# Mutating a minibinder against the universal stress protein UspA

The target was UspA, a universal stress protein from Pseudonocardiaceae, and the sequence used may be one domain of it. Its site comprised an exposed β-strand, the adjoining loops and neighbouring helices.

Target sequence: MDETIVVGVDGSPVSRTALHWAVEEAKLRGCAVEAVLAWHVDYAMVIGPMSATIAAGMDRDKLREDHRRLLEDMAAEAGPEVRAVLAEGDARDVLAKASEHATLLVVGSRGAGPVREVLLGSVSSYCVHHASCPVVVVRDPKPEHVEPKPVITPGPLL

Starting binder, 65 residues: QDLDDYIRIEVFFPTKKNKKTGEYDYEYVIFYAKKKNGEARLKPTYKTSDEAIAKELEKYARRFR

Predicted starting complex, target first:
Amino acid sequence: MDETIVVGVDGSPVSRTALHWAVEEAKLRGCAVEAVLAWHVDYAMVIGPMSATIAAGMDRDKLREDHRRLLEDMAAEAGPEVRAVLAEGDARDVLAKASEHATLLVVGSRGAGPVREVLLGSVSSYCVHHASCPVVVVRDPKPEHVEPKPVITPGPLL
Amino acid sequence: QDLDDYIRIEVFFPTKKNKKTGEYDYEYVIFYAKKKNGEARLKPTYKTSDEAIAKELEKYARRFR
């Protein structure tokens, strides 16, 4: 199968969760997986005389390498079959473009959202309205927090 | 709650494209999957009247008990 699941990642816990979910989905479908990290220099910080001083201290190559290392670490954690793709640009534009050649676009999003409704963030909203393939938004209602279960089975609500 | 061990998955399917804005409308499904093995605990909630999309959503439902 030459189909590809594209996963947008940014180093956040929920993006790691989204990547792991996508790997399992790819196994079920027989698809390849690409983990895409979008990065860019915030040019708003380099406008004006004070910005010129700050820009002189910036190292674009180091910024790119830091993002590449993060991406490669995430891909390695998820599995050897994950292809790491580093792209310069706004995450919205990068991911929407990648959707043109993907069978599925997967992104993580913070927050639990209402049980029966969806609340989209900036990146996920853009992807849903501009991607030409289905978009999966992965959320973790209780990220990094696993509360102990009661000693008694939780059936008293019945 | 038992949902502490689950992730929430929302799948959005593009439908009609607005030629003026270039934006897609969408229909969606919500389901929950166990963090450890991907097994869902709750039945998916659909928001679609399109039978072709509903058929595609049944593929995801096969992973749930």

The binder's first strand paired with the target strand running from Val135 to Arg139. Its second strand lay against target His129 and His130, and its helix approached target Glu25, Leu28 and Arg29.

All structures and outcomes were computed rather than measured, with each effect obtained by comparing predicted interfaces. Each step mutated the running best and was judged against it. Below, residues belong to the binder unless labelled as the target's.

## Step 1: phenylalanine 12 to glycine, tyrosine 24 to phenylalanine

With these mutations, predicted binding weakened sharply. Phe12 had rested on target Val118, Leu120, Val128 and Val137, and Tyr24 on target residues 129 to 132. The variant could not be placed reliably, so its contacts were unknown. Glycine removes the ring and favors strands poorly, a plausible cause, although the two mutations were not separated.

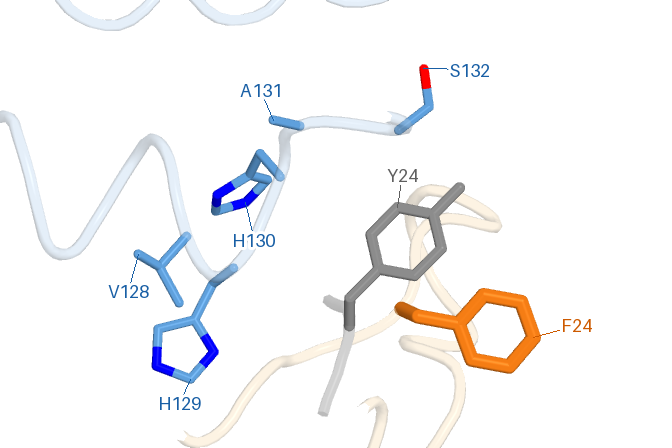
Tyrosine 24 to phenylalanine near target His129 and His130, laid onto the earlier pose, with the old side chain gray, the new one orange and target residues blue. Only one of the repeated predictions is pictured each time, with dashes for its possible hydrogen bonds; the text goes by what most predictions agree on, which may be fewer bonds.

## Step 2: aspartate 5 to glutamate, tyrosine 6 to arginine, glutamate 10 to aspartate, phenylalanine 12 to lysine

This set greatly lowered predicted affinity, and no dependable complex emerged. Loop residues 5 and 6 had made little or no contact, whereas Glu10 had formed a salt bridge with target Arg139. Shortening that acid and bringing a charge to the hydrophobic patch at position 12 were the likelier causes.

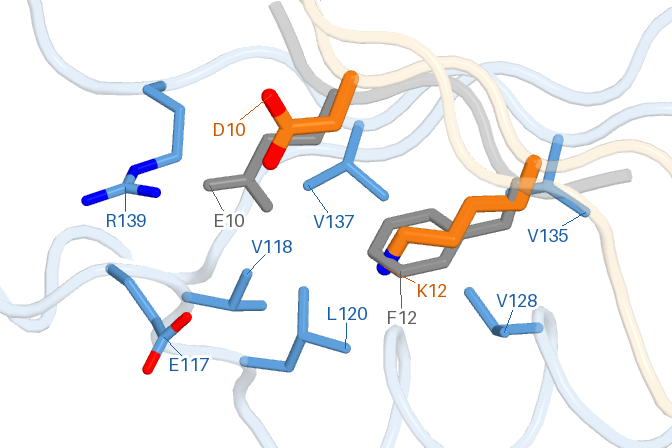
Phenylalanine 12 to lysine and glutamate 10 to aspartate, with target Val118, Val128, Val137 and Arg139.

## Step 3: glutamate 10 to aspartate, phenylalanine 12 to valine

With this pair, the modelled binder held the target far less firmly, and its position was again uncertain. Valine is hydrophobic and suits strands, but it may have been too small to replace the ring. Aspartate, a poor strand former, could also have been responsible.

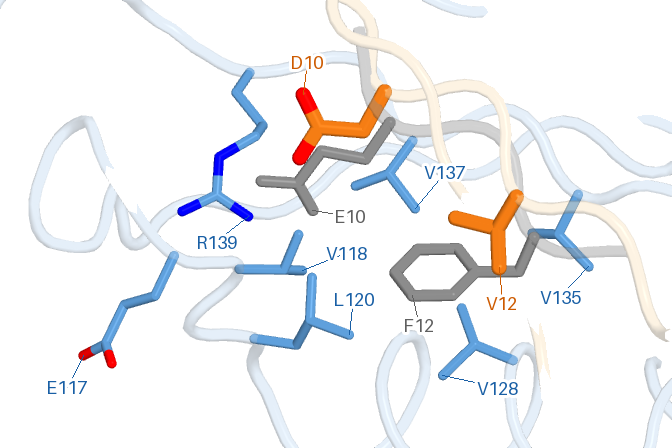
Phenylalanine 12 to valine and glutamate 10 to aspartate, with target Leu120, Val128, Val137 and Arg139.

## Step 4: proline 14 to glutamate, tyrosine 24 to threonine

The predicted verdict was much worse binding, with no trustworthy arrangement of the complex. Pro14 had sat against target Cys133 and Pro134, next to the stretch covered by Tyr24. Exchanging both rings for polar side chains probably stripped packing from this end of the site. The starting design remained the running best.

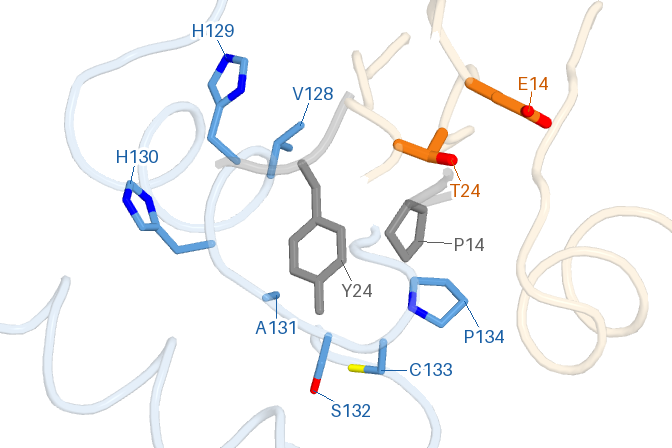
Tyrosine 24 to threonine and proline 14 to glutamate, laid onto the earlier pose beside target His129 to Pro134.

## Step 5: leucine 3 to tyrosine, tyrosine 60 to phenylalanine

These mutations were expected to improve binding. In the helix, Tyr60 had hydrogen-bonded to target Arg29; Phe60 instead nestled against target Trp21, Glu25, Leu104 and Val136. Losing the hydroxyl plausibly let the ring settle into this largely nonpolar surface. Ile9 also reached target Val138, and Glu56 reached target Pro134. Position 3 made no lasting contact either way, though its share was not isolated. Both mutations were carried forward.

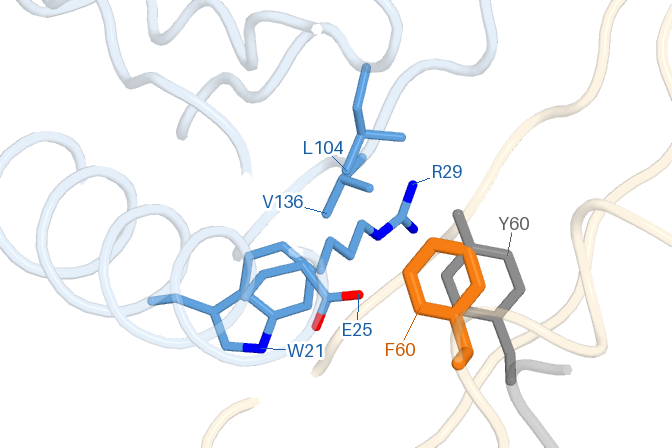
Tyrosine 60 to phenylalanine, with target Trp21, Glu25, Arg29, Leu104 and Val136.

## Step 6: tyrosine 28 to threonine, alanine 33 to glutamate

Given this pair of second-strand mutations, the binder was predicted to bind better. Glu33 gained a hydrogen bond to target Trp21, whose ring NH is a natural partner for a carboxylate. Tyr28 had only grazed target Val118, and Thr28 only grazed the target's tail. The binder also shifted, costing Glu10 its salt bridge to target Arg139, so the gain could not be assigned to one bond. This became the running best.

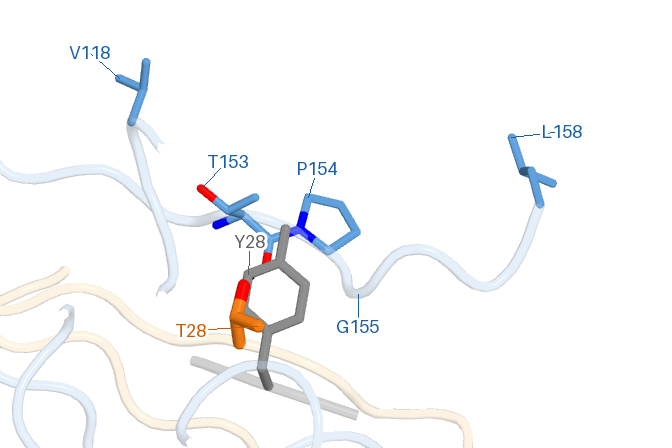
Tyrosine 28 to threonine, with target Val118, Thr153, Pro154 and Gly155.

## Step 7: glutamate 33 to leucine, glutamate 56 to aspartate

With these substitutions, computed binding weakened. Leucine could not accept the hydrogen bond from target Trp21, and the shorter Asp56 scarcely reached target Pro134. The binder moved and regained the salt bridge from Glu10 to target Arg139, which apparently did not compensate.

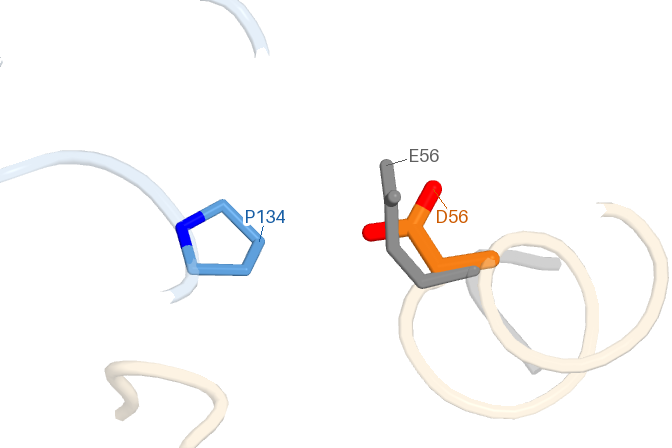
Glutamate 56 to aspartate beside target Pro134, with the old binder laid onto the new pose.

## Step 8: glutamate 33 to alanine, lysine 43 to serine

This pair lowered predicted affinity steeply. Ala33 lost the hydrogen bond to target Trp21, and the helix lost packing on target Glu25 and Leu28. Position 43 had no persistent contact in either form, so the result pointed toward Glu33 without proving its role.

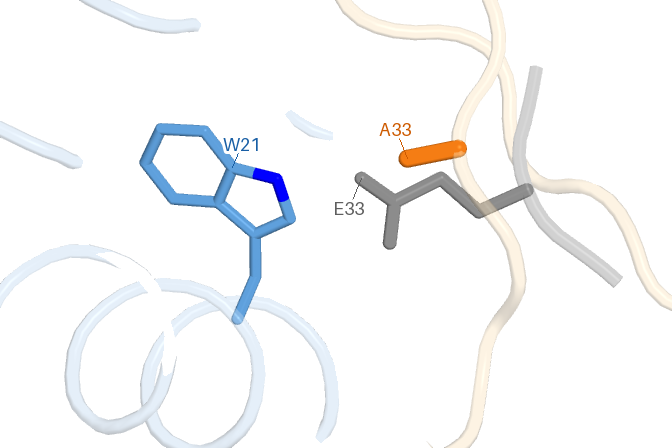
Glutamate 33 to alanine beside target Trp21.

## Step 9: lysine 35 to glycine, lysine 36 to proline, serine 49 to aspartate, aspartate 50 to asparagine

With these four loop mutations, the modelled binder held the target more firmly. None of the new residues made lasting contact, and the salt bridge from Lys35 to target Asp140 vanished. Elsewhere, Asp4 gained a backbone hydrogen bond with target Lys142, and Ile7 moved from target Asp140 to Pro141. Glycine and proline often favor turns, so the benefit may have come through loop shape. All four were kept.

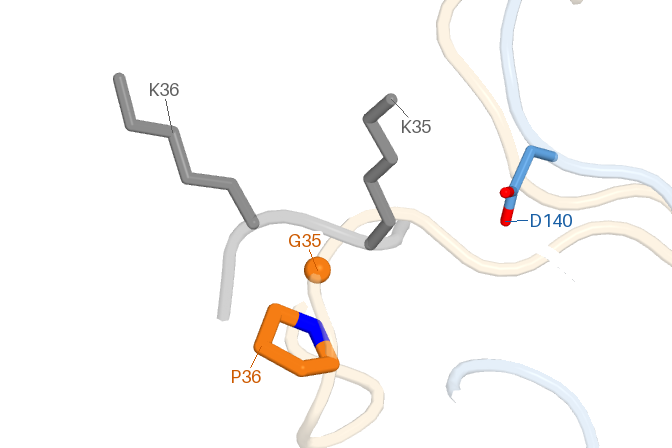
Lysine 35 to glycine and lysine 36 to proline, with target Asp140.

## Step 10: isoleucine 7 to tyrosine, glycine 22 to alanine, glutamate 23 to isoleucine, arginine 63 to lysine

The prediction here was far worse binding. Tyr7 kept target Thr17 but lost Pro141, while contacts at positions 22 and 23 were unchanged. Lys63 still touched target Leu28 but, despite its charge, lacked arginine's salt bridge to target Glu25 and its packing on Trp21. The salt bridge from Arg41 to target Glu24 also broke, so the losses were widely spread.

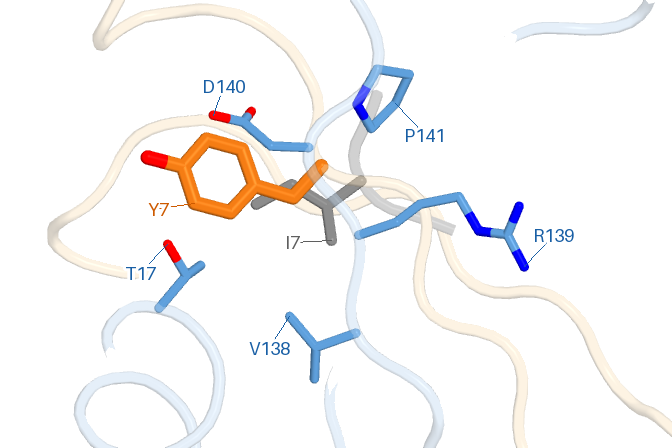
Isoleucine 7 to tyrosine, with target Thr17 and Val138 to Pro141.

## Step 11: aspartate 4 to glutamate, phenylalanine 13 to methionine, tyrosine 24 to leucine, arginine 63 to tryptophan

This combination was expected to weaken binding greatly. Glu4 lost its bonds to target Lys142, Met13 only brushed target Pro134, and Trp63 made no stable contact. Leu24 kept the target histidines but no longer covered target Ala131 and Ser132, suggesting that a broad ring fitted better. Any of these losses could have contributed.

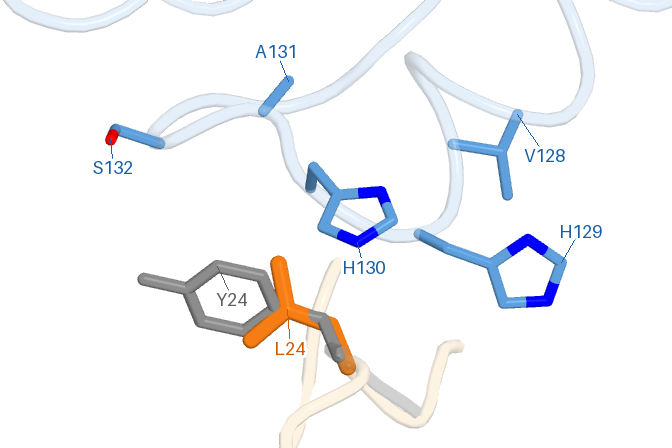
Tyrosine 24 to leucine, with target Val128 to Ser132.

## Step 12: arginine 8 to tryptophan, phenylalanine 12 to serine, tyrosine 24 to phenylalanine, arginine 41 to asparagine

Given these mutations, the binder was predicted to bind much worse. Trp8 kept its backbone pairing with target Arg139, and Phe24 preserved the tyrosine's contacts. The small, polar Ser12 lost target Val137, and neutral Asn41 gave up the salt bridge to target Glu24, making these two the stronger suspects.

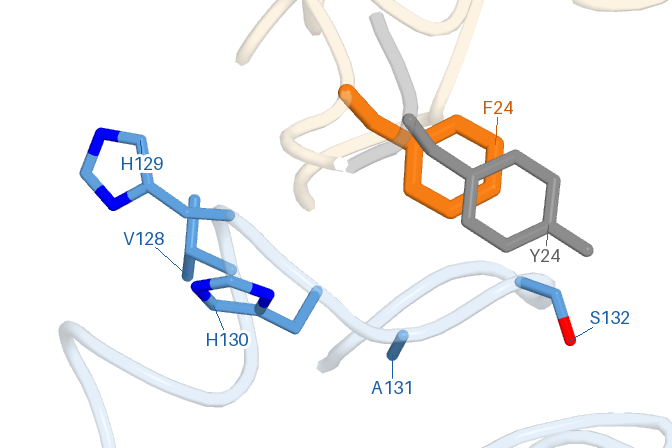
Tyrosine 24 to phenylalanine, with target His129, His130, Ala131 and Ser132.

## Step 13: isoleucine 7 to leucine, phenylalanine 12 to tyrosine, tyrosine 26 to phenylalanine, arginine 63 to tyrosine

With this set, predicted binding held roughly steady. Tyr12 retained the ring's contacts with target Val128 and Val137, Phe26 added target Val128, and Leu7 lost target Pro141. Tyr63 gave up the salt bridge to target Glu25 but hydrogen-bonded to target Trp21, as did the neighbouring Arg62, perhaps offsetting the bond that Glu33 lost there. The running best was unchanged.

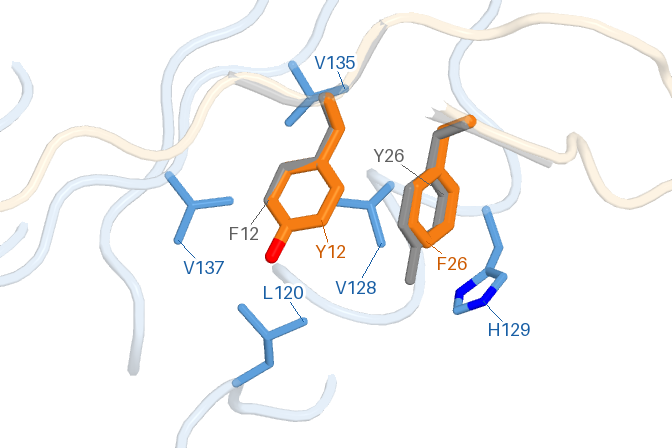
Phenylalanine 12 to tyrosine and tyrosine 26 to phenylalanine, with target Val128, His129 and Val137.

## Step 14: aspartate 4 to tryptophan, isoleucine 7 to threonine

This pair left predicted affinity about the same and was not adopted. Trp4 kept the backbone bond to target Lys142, trading the salt bridge for packing on target His145. The smaller Thr7 only skimmed target Thr17 and Pro141. Either this edge was tolerant or the two effects cancelled.

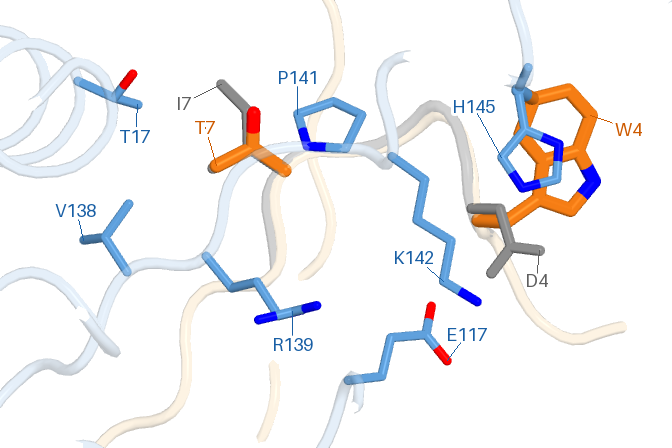
Aspartate 4 to tryptophan and isoleucine 7 to threonine, with target Thr17, Pro141, Lys142 and His145.

## Step 15: phenylalanine 12 to tyrosine, glutamate 33 to alanine

With both mutations, the modelled binder held the target far less firmly. Tyr12 again preserved the ring's contacts, but Ala33 lost target Trp21. The binder shifted, breaking bonds to target Glu24, Leu28 and Lys142. Since Tyr12 had been tolerated in step 13, and Ala33 had accompanied a large drop in step 8, alanine was the likelier cause.

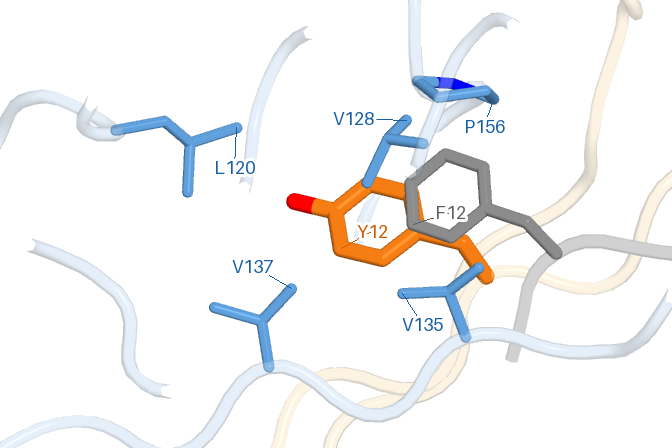
Phenylalanine 12 to tyrosine, with target Leu120, Val128, Val135 and Val137.

## Step 16: arginine 8 to glutamine, phenylalanine 12 to lysine, glutamate 23 to methionine, phenylalanine 31 to arginine

The computed verdict was much worse binding. Gln8 replaced a like-charge pairing with a hydrogen bond to target Arg139, Met23 kept the target histidines, and position 31 stayed out of contact. Lys12 still touched target Val128 and Val137, but its charge presumably suited them poorly. Glu33 also lost its bond to target Trp21, although Tyr32 gained one. The contacts alone did not explain so large a drop.

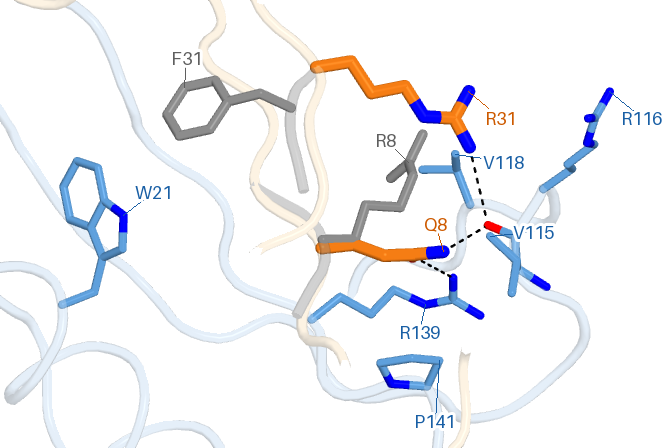
Arginine 8 to glutamine and phenylalanine 31 to arginine, with target Trp21, Val118 and Arg139.

## What the target wants from a binder

The best design was that of step 9, which included the mutations of steps 5 and 6. It had a confidently modelled interface and was predicted to bind far better than the starting design.

Final sequence: QDYDDYIRIEVFFPTKKNKKTGEYDYETVIFYEKGPNGEARLKPTYKTDNEAIAKELEKFARRFR

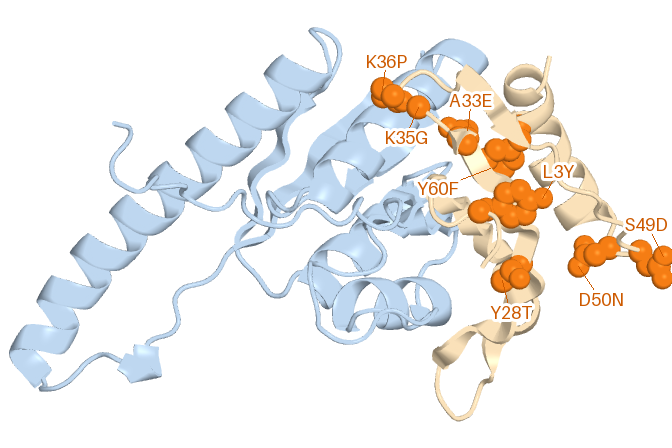
The final complex, with the target pale blue, the binder pale orange and side chains that differ from the start as orange spheres.

The predictions favored a strand paired with target Val135 to Arg139, carrying an aromatic ring at position 12 over target Val128 and Val137. They also favored Phe13 and Pro14 against target Pro134, and an aromatic residue at 24 along target His129 to Ser132.

On the target's helical face, the preferred design set Phe60 against target Trp21 and Leu104 and offered Glu33 as a hydrogen-bond acceptor to target Trp21. Arg41 and Arg63 met target Glu24 and Glu25, although those salt bridges were lost in one equally rated variant. Salt bridges to target Arg139 and Asp140 appeared dispensable.

The predictions argued against small or charged residues at 12, nonaromatic residues at 24, and alanine or leucine at 33. Because every step combined mutations, these preferences remained inferences about individual positions.